Side-chain replacements in a minibinder against lactoylglutathione lyase

An arginine in a loop of lactoylglutathione lyase lies at the centre of the site, reached by two helices of a 75-residue minibinder. All structures and changes in binding described here come from computation, not experiment.

Target sequence: MRYLHTMVRVKDVDASLKFYCDLFGMSEVRRIDNEKGRFTLIFLAADKDKAKASQDMAPCLELTYNWDAEDYAGGRNFGHLAYEVDDIYAICQKLMDNGVTINRPPRDGHMAFVRSPDGISIEILQKNGALAPAEPWLSMPNTGAW

Starting binder: NRANRALVQYYVNRFYPELREAAKGANETEPLVRLYQLQNKIREQAEKDGQPMSSDAMMMLEDELLRGLPEPVAQ

Co-folded model of the target and the binder:
Amino acid sequence: MRYLHTMVRVKDVDASLKFYCDLFGMSEVRRIDNEKGRFTLIFLAADKDKAKASQDMAPCLELTYNWDAEDYAGGRNFGHLAYEVDDIYAICQKLMDNGVTINRPPRDGHMAFVRSPDGISIEILQKNGALAPAEPWLSMPNTGAW
Amino acid sequence: NRANRALVQYYVNRFYPELREAAKGANETEPLVRLYQLQNKIREQAEKDGQPMSSDAMMMLEDELLRGLPEPVAQ
């Protein structure tokens, strides 16, 4: 058995690509338009997985865009996606500067939570332990649910 | 979750002397800085012990550390 991808549904491709690629630093490795099924699939890889994902199509995040509009509801049983990052303060600052709510800020310099444009919970973990606790993160309160 | 509470309580009890020091704020280091340094130390020790904390357990640990040490009642 080999893990390939997790799929999430998205309502706005451009908003999702801004979030996952421009802000989170992921790369698109494949795109498929299906006219009979009326959907688009977009396969993303984290920067450190890009070479393997380009060759093997794994590990990936799959975005599914259905061309016919519909509402998506979350449940309580799915938790979150998780990504390890080189500098949790840098990525959280970039997200915040671009209007993303930092639901749980990296007060400890180690762990944060945000949500995608479609409300997918995303855990961000600092590689190699933790950065030194520092402002503005140290005093930042939680916002919303994640 | 009883398992996460037990795990958190075990490490809070184990590191109680350091929690008391962090709560004093007597050094030039801010009390919050010292508290999060202690949280990171506990997380690393739990990993070394083969008892890695989930994100839920880490949030419970943070809440417990923020409550600080009990105040002395006899003065």

That arginine is the target's Arg107. From binder helix 2, Tyr36 hydrogen-bonds to it and lies against the target's Asp108, Pro133 and Leu138. From helix 3, Glu62 forms salt bridges with it and with the target's Arg104, while Met59 rests on Arg104 and Trp146. Each round alters the incumbent, the best design so far.

Round 1. Y36E + S55K is predicted to diminish binding sharply. No reliable complex emerges once the binder gives up the Tyr36 ring and the contact of Ser55 with the target's Phe113. Glutamate near the target's Asp108 and a long lysine beside Phe113 are both plausible liabilities. The starting design stays.

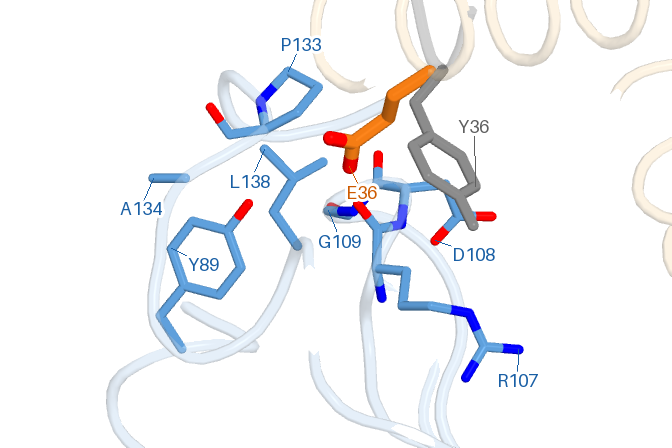
Y36E overlaid on the earlier pose, with the old side chain in gray, the new one in orange, and target residues including Arg107, Asp108, Pro133 and Leu138 in blue. Throughout, dashed lines are the polar contacts of just the one model drawn; the text follows the consensus of the predictions, so the two can differ.

Round 2. R34K + M58F is expected to enhance affinity. Binder Met58 only grazes the target's Met111, whereas Phe58 lies against Asp108, His110 and Met111. Binder Arg43 also gains a hydrogen bond to His110, and Met59 reaches Met111. Position 34 has no lasting contact either way, so the broad ring is the likelier cause, though it is not tested alone. Both replacements are kept.

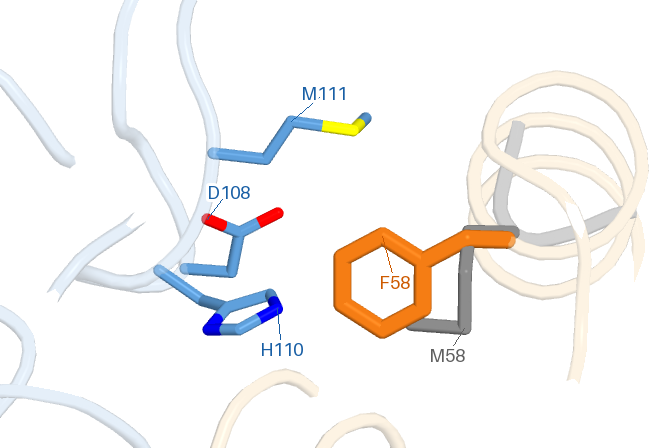
M58F with target residues Asp108, His110 and Met111.

Round 3. With E44H + E62Q, the design is predicted to bind far worse. Binder Glu44 merely brushes the target's Gly129, but Glu62 pairs with Arg104 and Arg107. Glutamine keeps the shape without the charge, which may be why the variant cannot be placed with confidence. The incumbent stands.

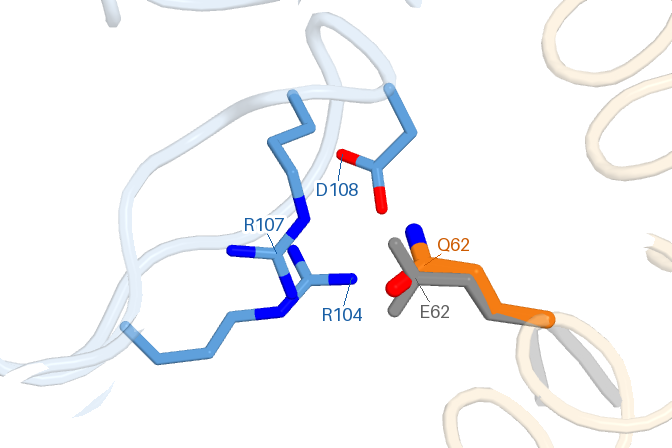
E62Q overlaid on the earlier pose, near target Arg104, Arg107 and Asp108.

Round 4. E44Y + M59W is expected to reduce affinity greatly and is discarded. In the incumbent, binder Met59 fits against the target's Met111, Phe113 and Trp146; the variant has no dependable pose. A rigid indole may not fit where a flexible methionine does, although the peripheral Tyr44 could contribute.

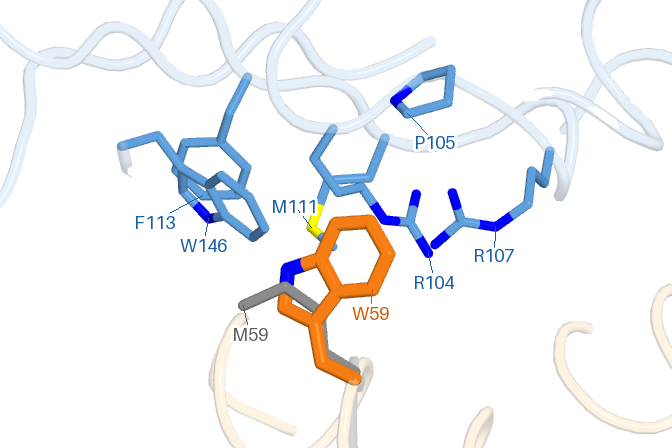
M59W overlaid on the earlier pose, among target residues including Met111, Phe113 and Trp146.

Round 5. L32Y alone is predicted to diminish binding severely. Binder Leu32, on helix 2, meets the target's Leu138, and with tyrosine the model finds no convincing arrangement. A longer ring with a polar tip probably suits this aliphatic contact poorly. Leucine is retained.

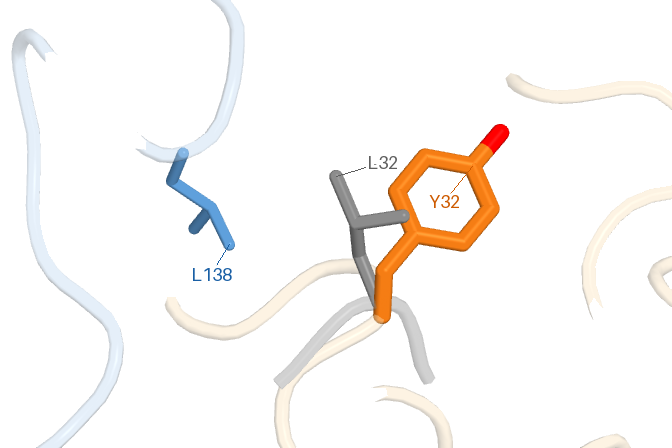
L32Y overlaid on the earlier pose, beside target Leu138.

Round 6. Q45A + M59F is predicted to bind much worse, and is dropped. Binder Gln45 makes no regular contact, so suspicion falls on replacing Met59 against the target's Met111, Phe113 and Trp146. As with tryptophan, a ring at 59 coincides with an uncertain pose.

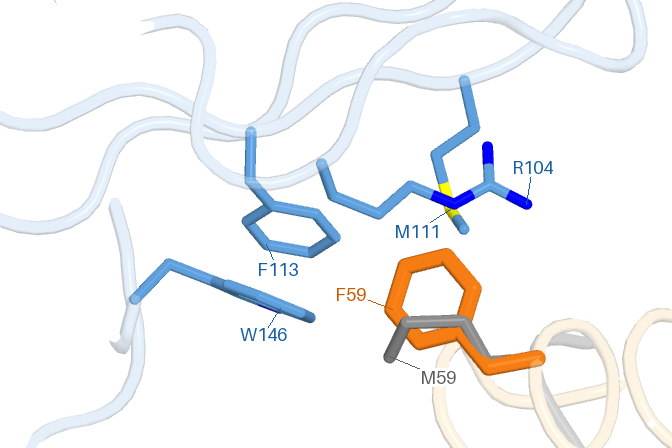
M59F overlaid on the earlier pose, with target Arg104, Met111, Phe113 and Trp146.

Round 7. L32V + Q39R + N40I + E44V is expected to reduce affinity steeply, and none is kept. The pose becomes unreliable. Valine shortens the binder's reach toward the target's Leu138, and isoleucine cannot reproduce the hydrogen bond from binder Asn40 to the backbone of the target's Asp108. Arg39 may also be repelled by the target's Arg104. These effects cannot be separated.

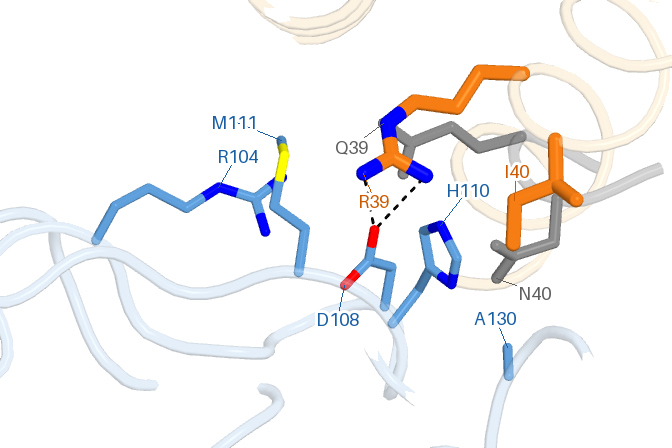
N40I and Q39R with target Arg104, Asp108, His110, Met111 and Ala130.

Round 8. T29R + Q37K is predicted to boost binding, and becomes the incumbent. Binder Thr29 scarcely reaches the target's Leu138, while the longer Arg29 forms a salt bridge with Glu135. Lys37 rests on the target's Pro133, as Gln37 does. The new charge pair is a reasonable explanation, but lysine may share the credit.

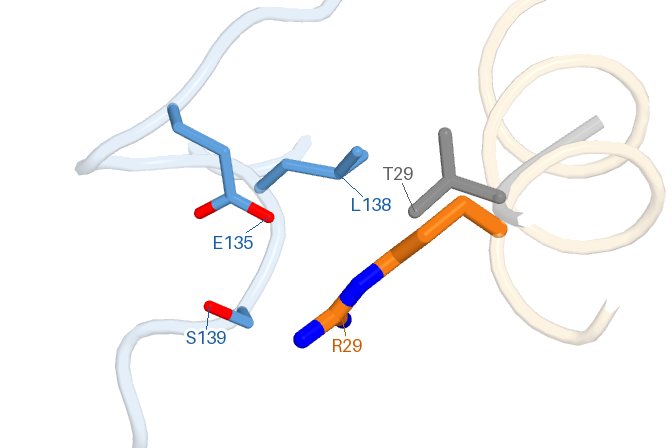
T29R near target Glu135, Leu138 and Ser139.

Round 9. For Q39I, the prediction is far worse binding. Binder Gln39 only skims the target's Arg104 and Asp108, yet the variant yields no trustworthy complex. A branched, nonpolar side chain may suit these charged neighbours poorly, but such faint contacts do not explain the size of the loss. Glutamine stays.

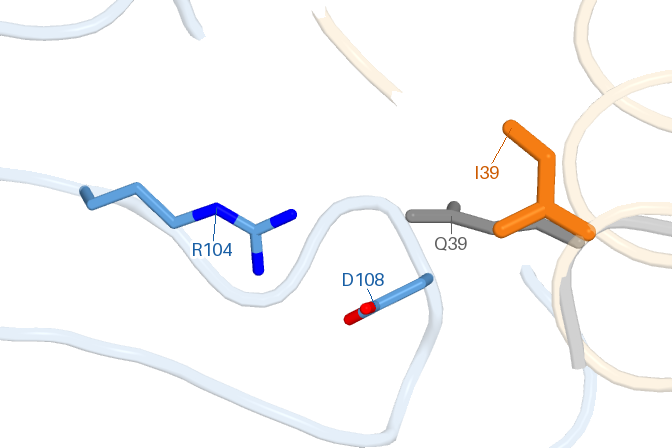
Q39I beside target Arg104 and Asp108.

Round 10. Y36L + N40H is expected to reduce affinity markedly and is set aside. The binder loses the ring and hydroxyl that engage the target's Arg107, together with the small amide that bonds to the Asp108 backbone. Either loss might account for the undetermined pose.

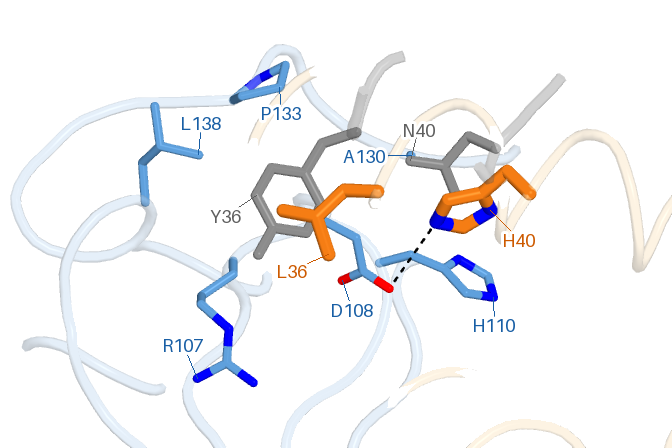
Y36L and N40H with target Arg107, Asp108, His110, Ala130, Pro133 and Leu138.

Round 11. A6R is predicted to leave binding essentially unchanged. The position lies on binder helix 1, where neither alanine nor arginine holds any contact with the target. The incumbent keeps Ala6.

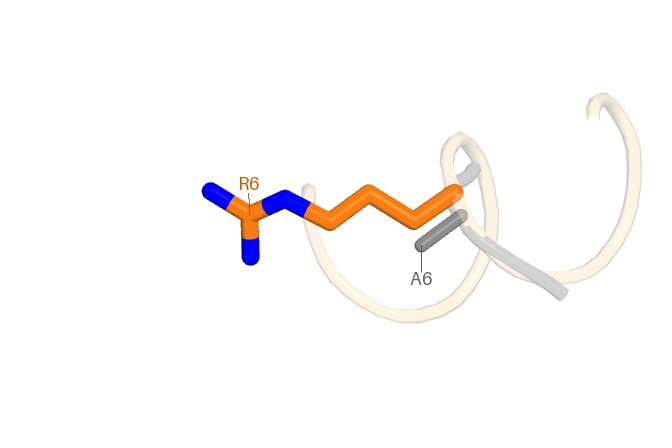
A6R, with no target residue near enough to draw.

Round 12. The pair F58Y + E62W is predicted to diminish binding drastically and is not adopted. No credible pose remains. Tyrosine adds only a hydroxyl to the binder ring facing the target's Asp108, His110 and Met111. Tryptophan puts neutral bulk in place of the carboxylate paired with Arg104 and Arg107, and seems the more disruptive change.

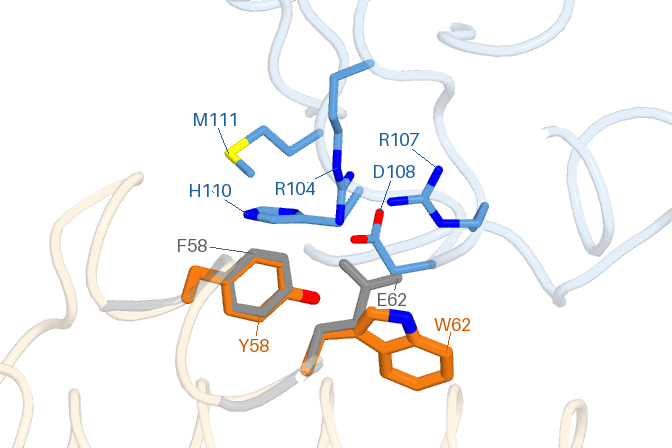
E62W and F58Y overlaid on the earlier pose, with target Arg104, Arg107, Asp108, His110 and Met111.

Round 13. P70K is expected to enhance affinity and is carried forward. Neither residue at this position, late in binder helix 3, touches the target consistently. Removing a proline could steady the helix, but the contacts offer no explanation.

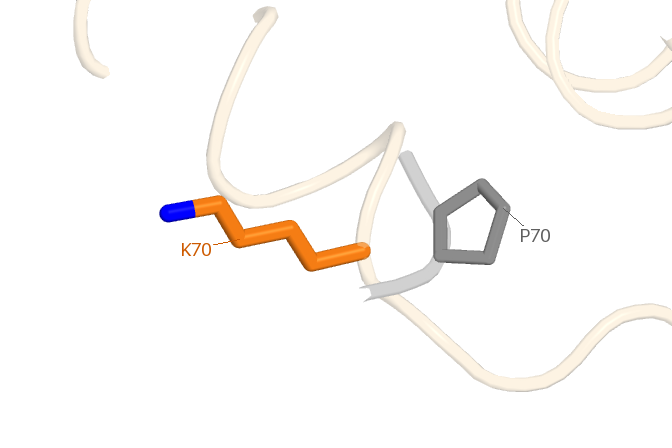
P70K, with no target residue in drawing range.

Round 14. With R5E + N13D + P31R + P72M, the binder is predicted to bind better, and all four are kept. None engages the target before or after. The set removes prolines from helices 2 and 3 and makes helix 1 more acidic, so any benefit is presumably indirect and cannot be assigned to one replacement.

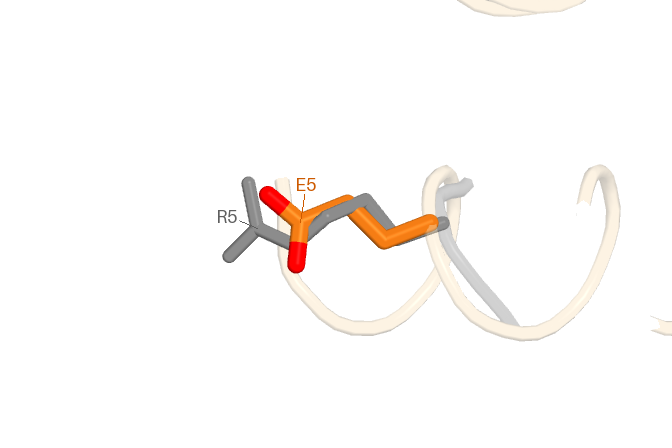
R5E, with no target residue close enough to show.

Round 15. Y36F + M59E is predicted to diminish binding. Binder Phe36 preserves the tyrosine's packing but loses its hydrogen bond to the target's Arg107. Glu59 bridges to the target's Arg104 and Arg107, hydrogen-bonds to Asn142 and still meets Trp146, but leaves Met111 and Phe113. Binder Glu62 also ends up near the like-charged Asp108 of the target. The added polar contacts apparently fail to repay these costs, and the incumbent holds.

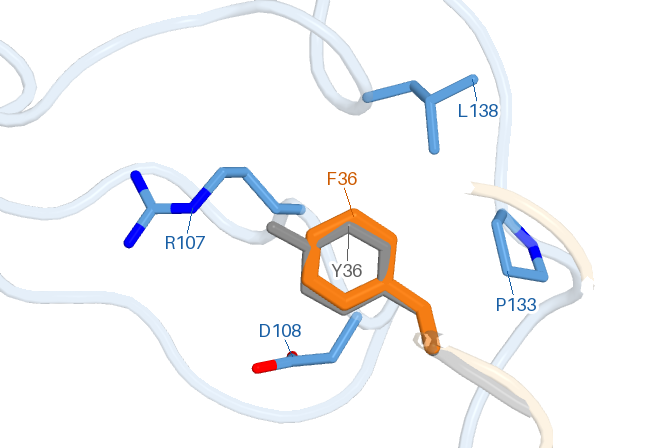
Y36F with target Arg107, Asp108, Pro133 and Leu138.

Round 16. A large drop in affinity is expected for Y36V + R43K + S55E + E62N, which is rejected. The binder's Tyr36 and Glu62, partners of the target's Arg107, go together, and its contacts with His110 and Phe113 are altered too. The pose is left unresolved, with no single replacement identifiable as the cause.

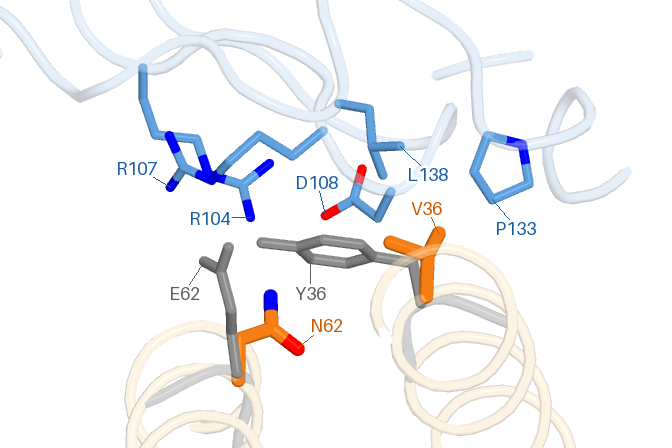
Y36V and E62N overlaid on the earlier pose, with target Arg104, Arg107, Asp108, Pro133 and Leu138.

Round 17. N40P is predicted to bind far worse. Binder Pro40 sits against the target's Asp108, His110 and Ala130, but cannot donate asparagine's hydrogen bond to the Asp108 backbone. Binder Leu32 and Arg43 also lose their packing against Leu138 and His110, respectively, suggesting that proline disturbs helix 2. Asparagine remains.

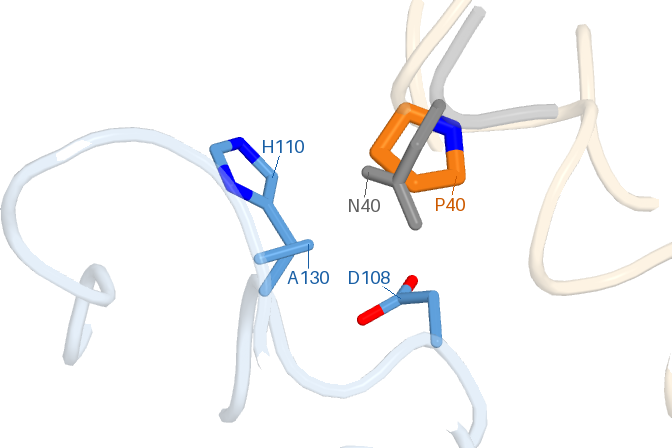
N40P with target Asp108, His110 and Ala130.

Round 18. Q39I + F58Y is expected to reduce affinity, and the incumbent is unchanged. Binder Tyr58 keeps the ring's contacts and adds a hydrogen bond to the target's Asp108. Ile39 has no lasting contact, and binder Asn40 slips off the target's Ala130. Since Q39I alone is unfavorable in round 9, it may be responsible, leaving the value of the hydroxyl open.

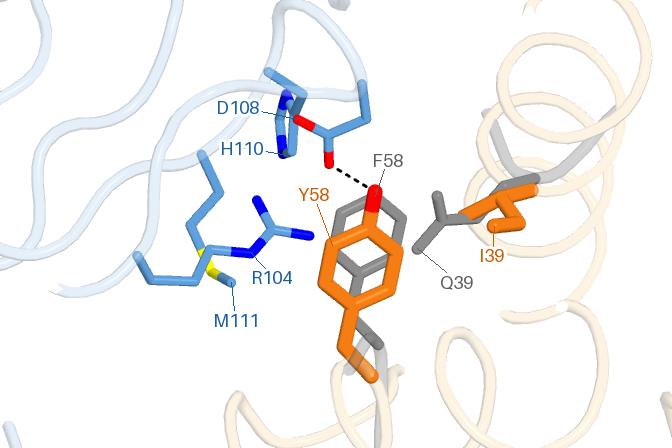
F58Y and Q39I with target Arg104, Asp108, His110 and Met111.

Round 19. N40A + F58D is predicted to diminish binding heavily and is not kept. Binder Ala40 forfeits the backbone hydrogen bond and hardly reaches the target's Ala130. Asp58 gives up the ring's packing and brings negative charge close to the target's Asp108. A new salt bridge from binder Arg43 to Asp108 evidently does not compensate.

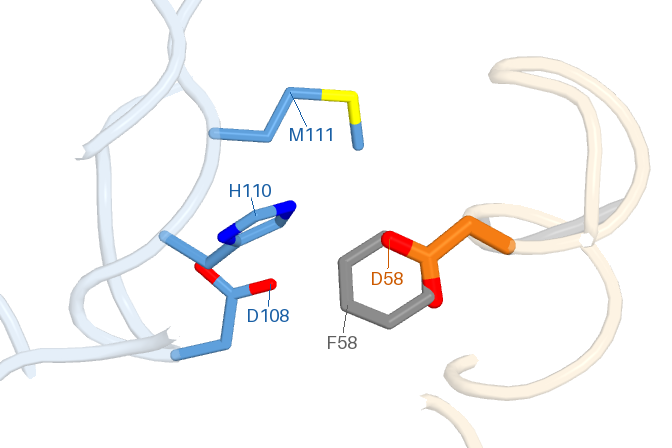
F58D with target Asp108, His110 and Met111.

The best design overall comes from round 14 and carries R5E + N13D + T29R + P31R + R34K + Q37K + M58F + P70K + P72M. It is predicted to bind far better than the starting design, with a confidently modelled interface.

Final binder: NRANEALVQYYVDRFYPELREAAKGANERERLVKLYKLQNKIREQAEKDGQPMSSDAFMMLEDELLRGLKEMVAQ

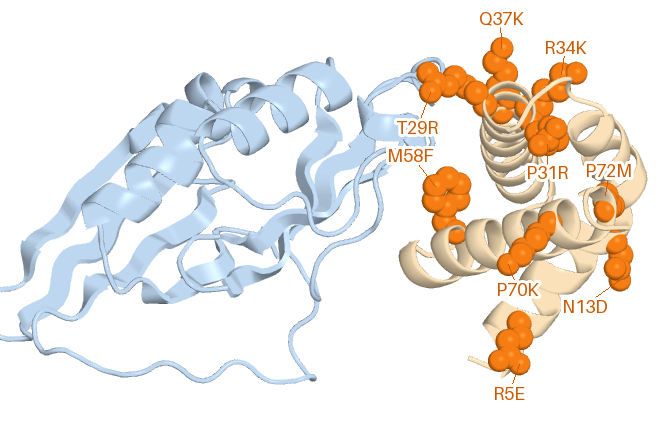
The final complex, with the target in pale blue, the binder in pale orange, and side chains that differ from the start as orange spheres.

The predictions favor a binder that meets the target's Arg107 from both helices, with tyrosine at 36 supplying a ring and a hydrogen bond, and glutamate at 62 pairing with Arg104 as well. They favor asparagine at 40 for the Asp108 backbone, leucine at 32 for Leu138, and glutamine at 39. On helix 3, the preference is for phenylalanine at 58 over His110 and Met111, and flexible methionine at 59 against Met111, Phe113 and Trp146. Binder Lys37, Arg43 and Ser55 complete the interface. Arginine at 29 may help through the target's Glu135, although that bridge is not among the final design's main contacts.

The clearest replacements to avoid, each tested alone, are tyrosine at 32, isoleucine at 39 and proline at 40. Combined replacements also argue against rings at 59, an acid at 58, and loss of the ring at 36 or the charge at 62. Away from the interface, the predictions favor replacing the binder's Pro70, and perhaps other helical prolines.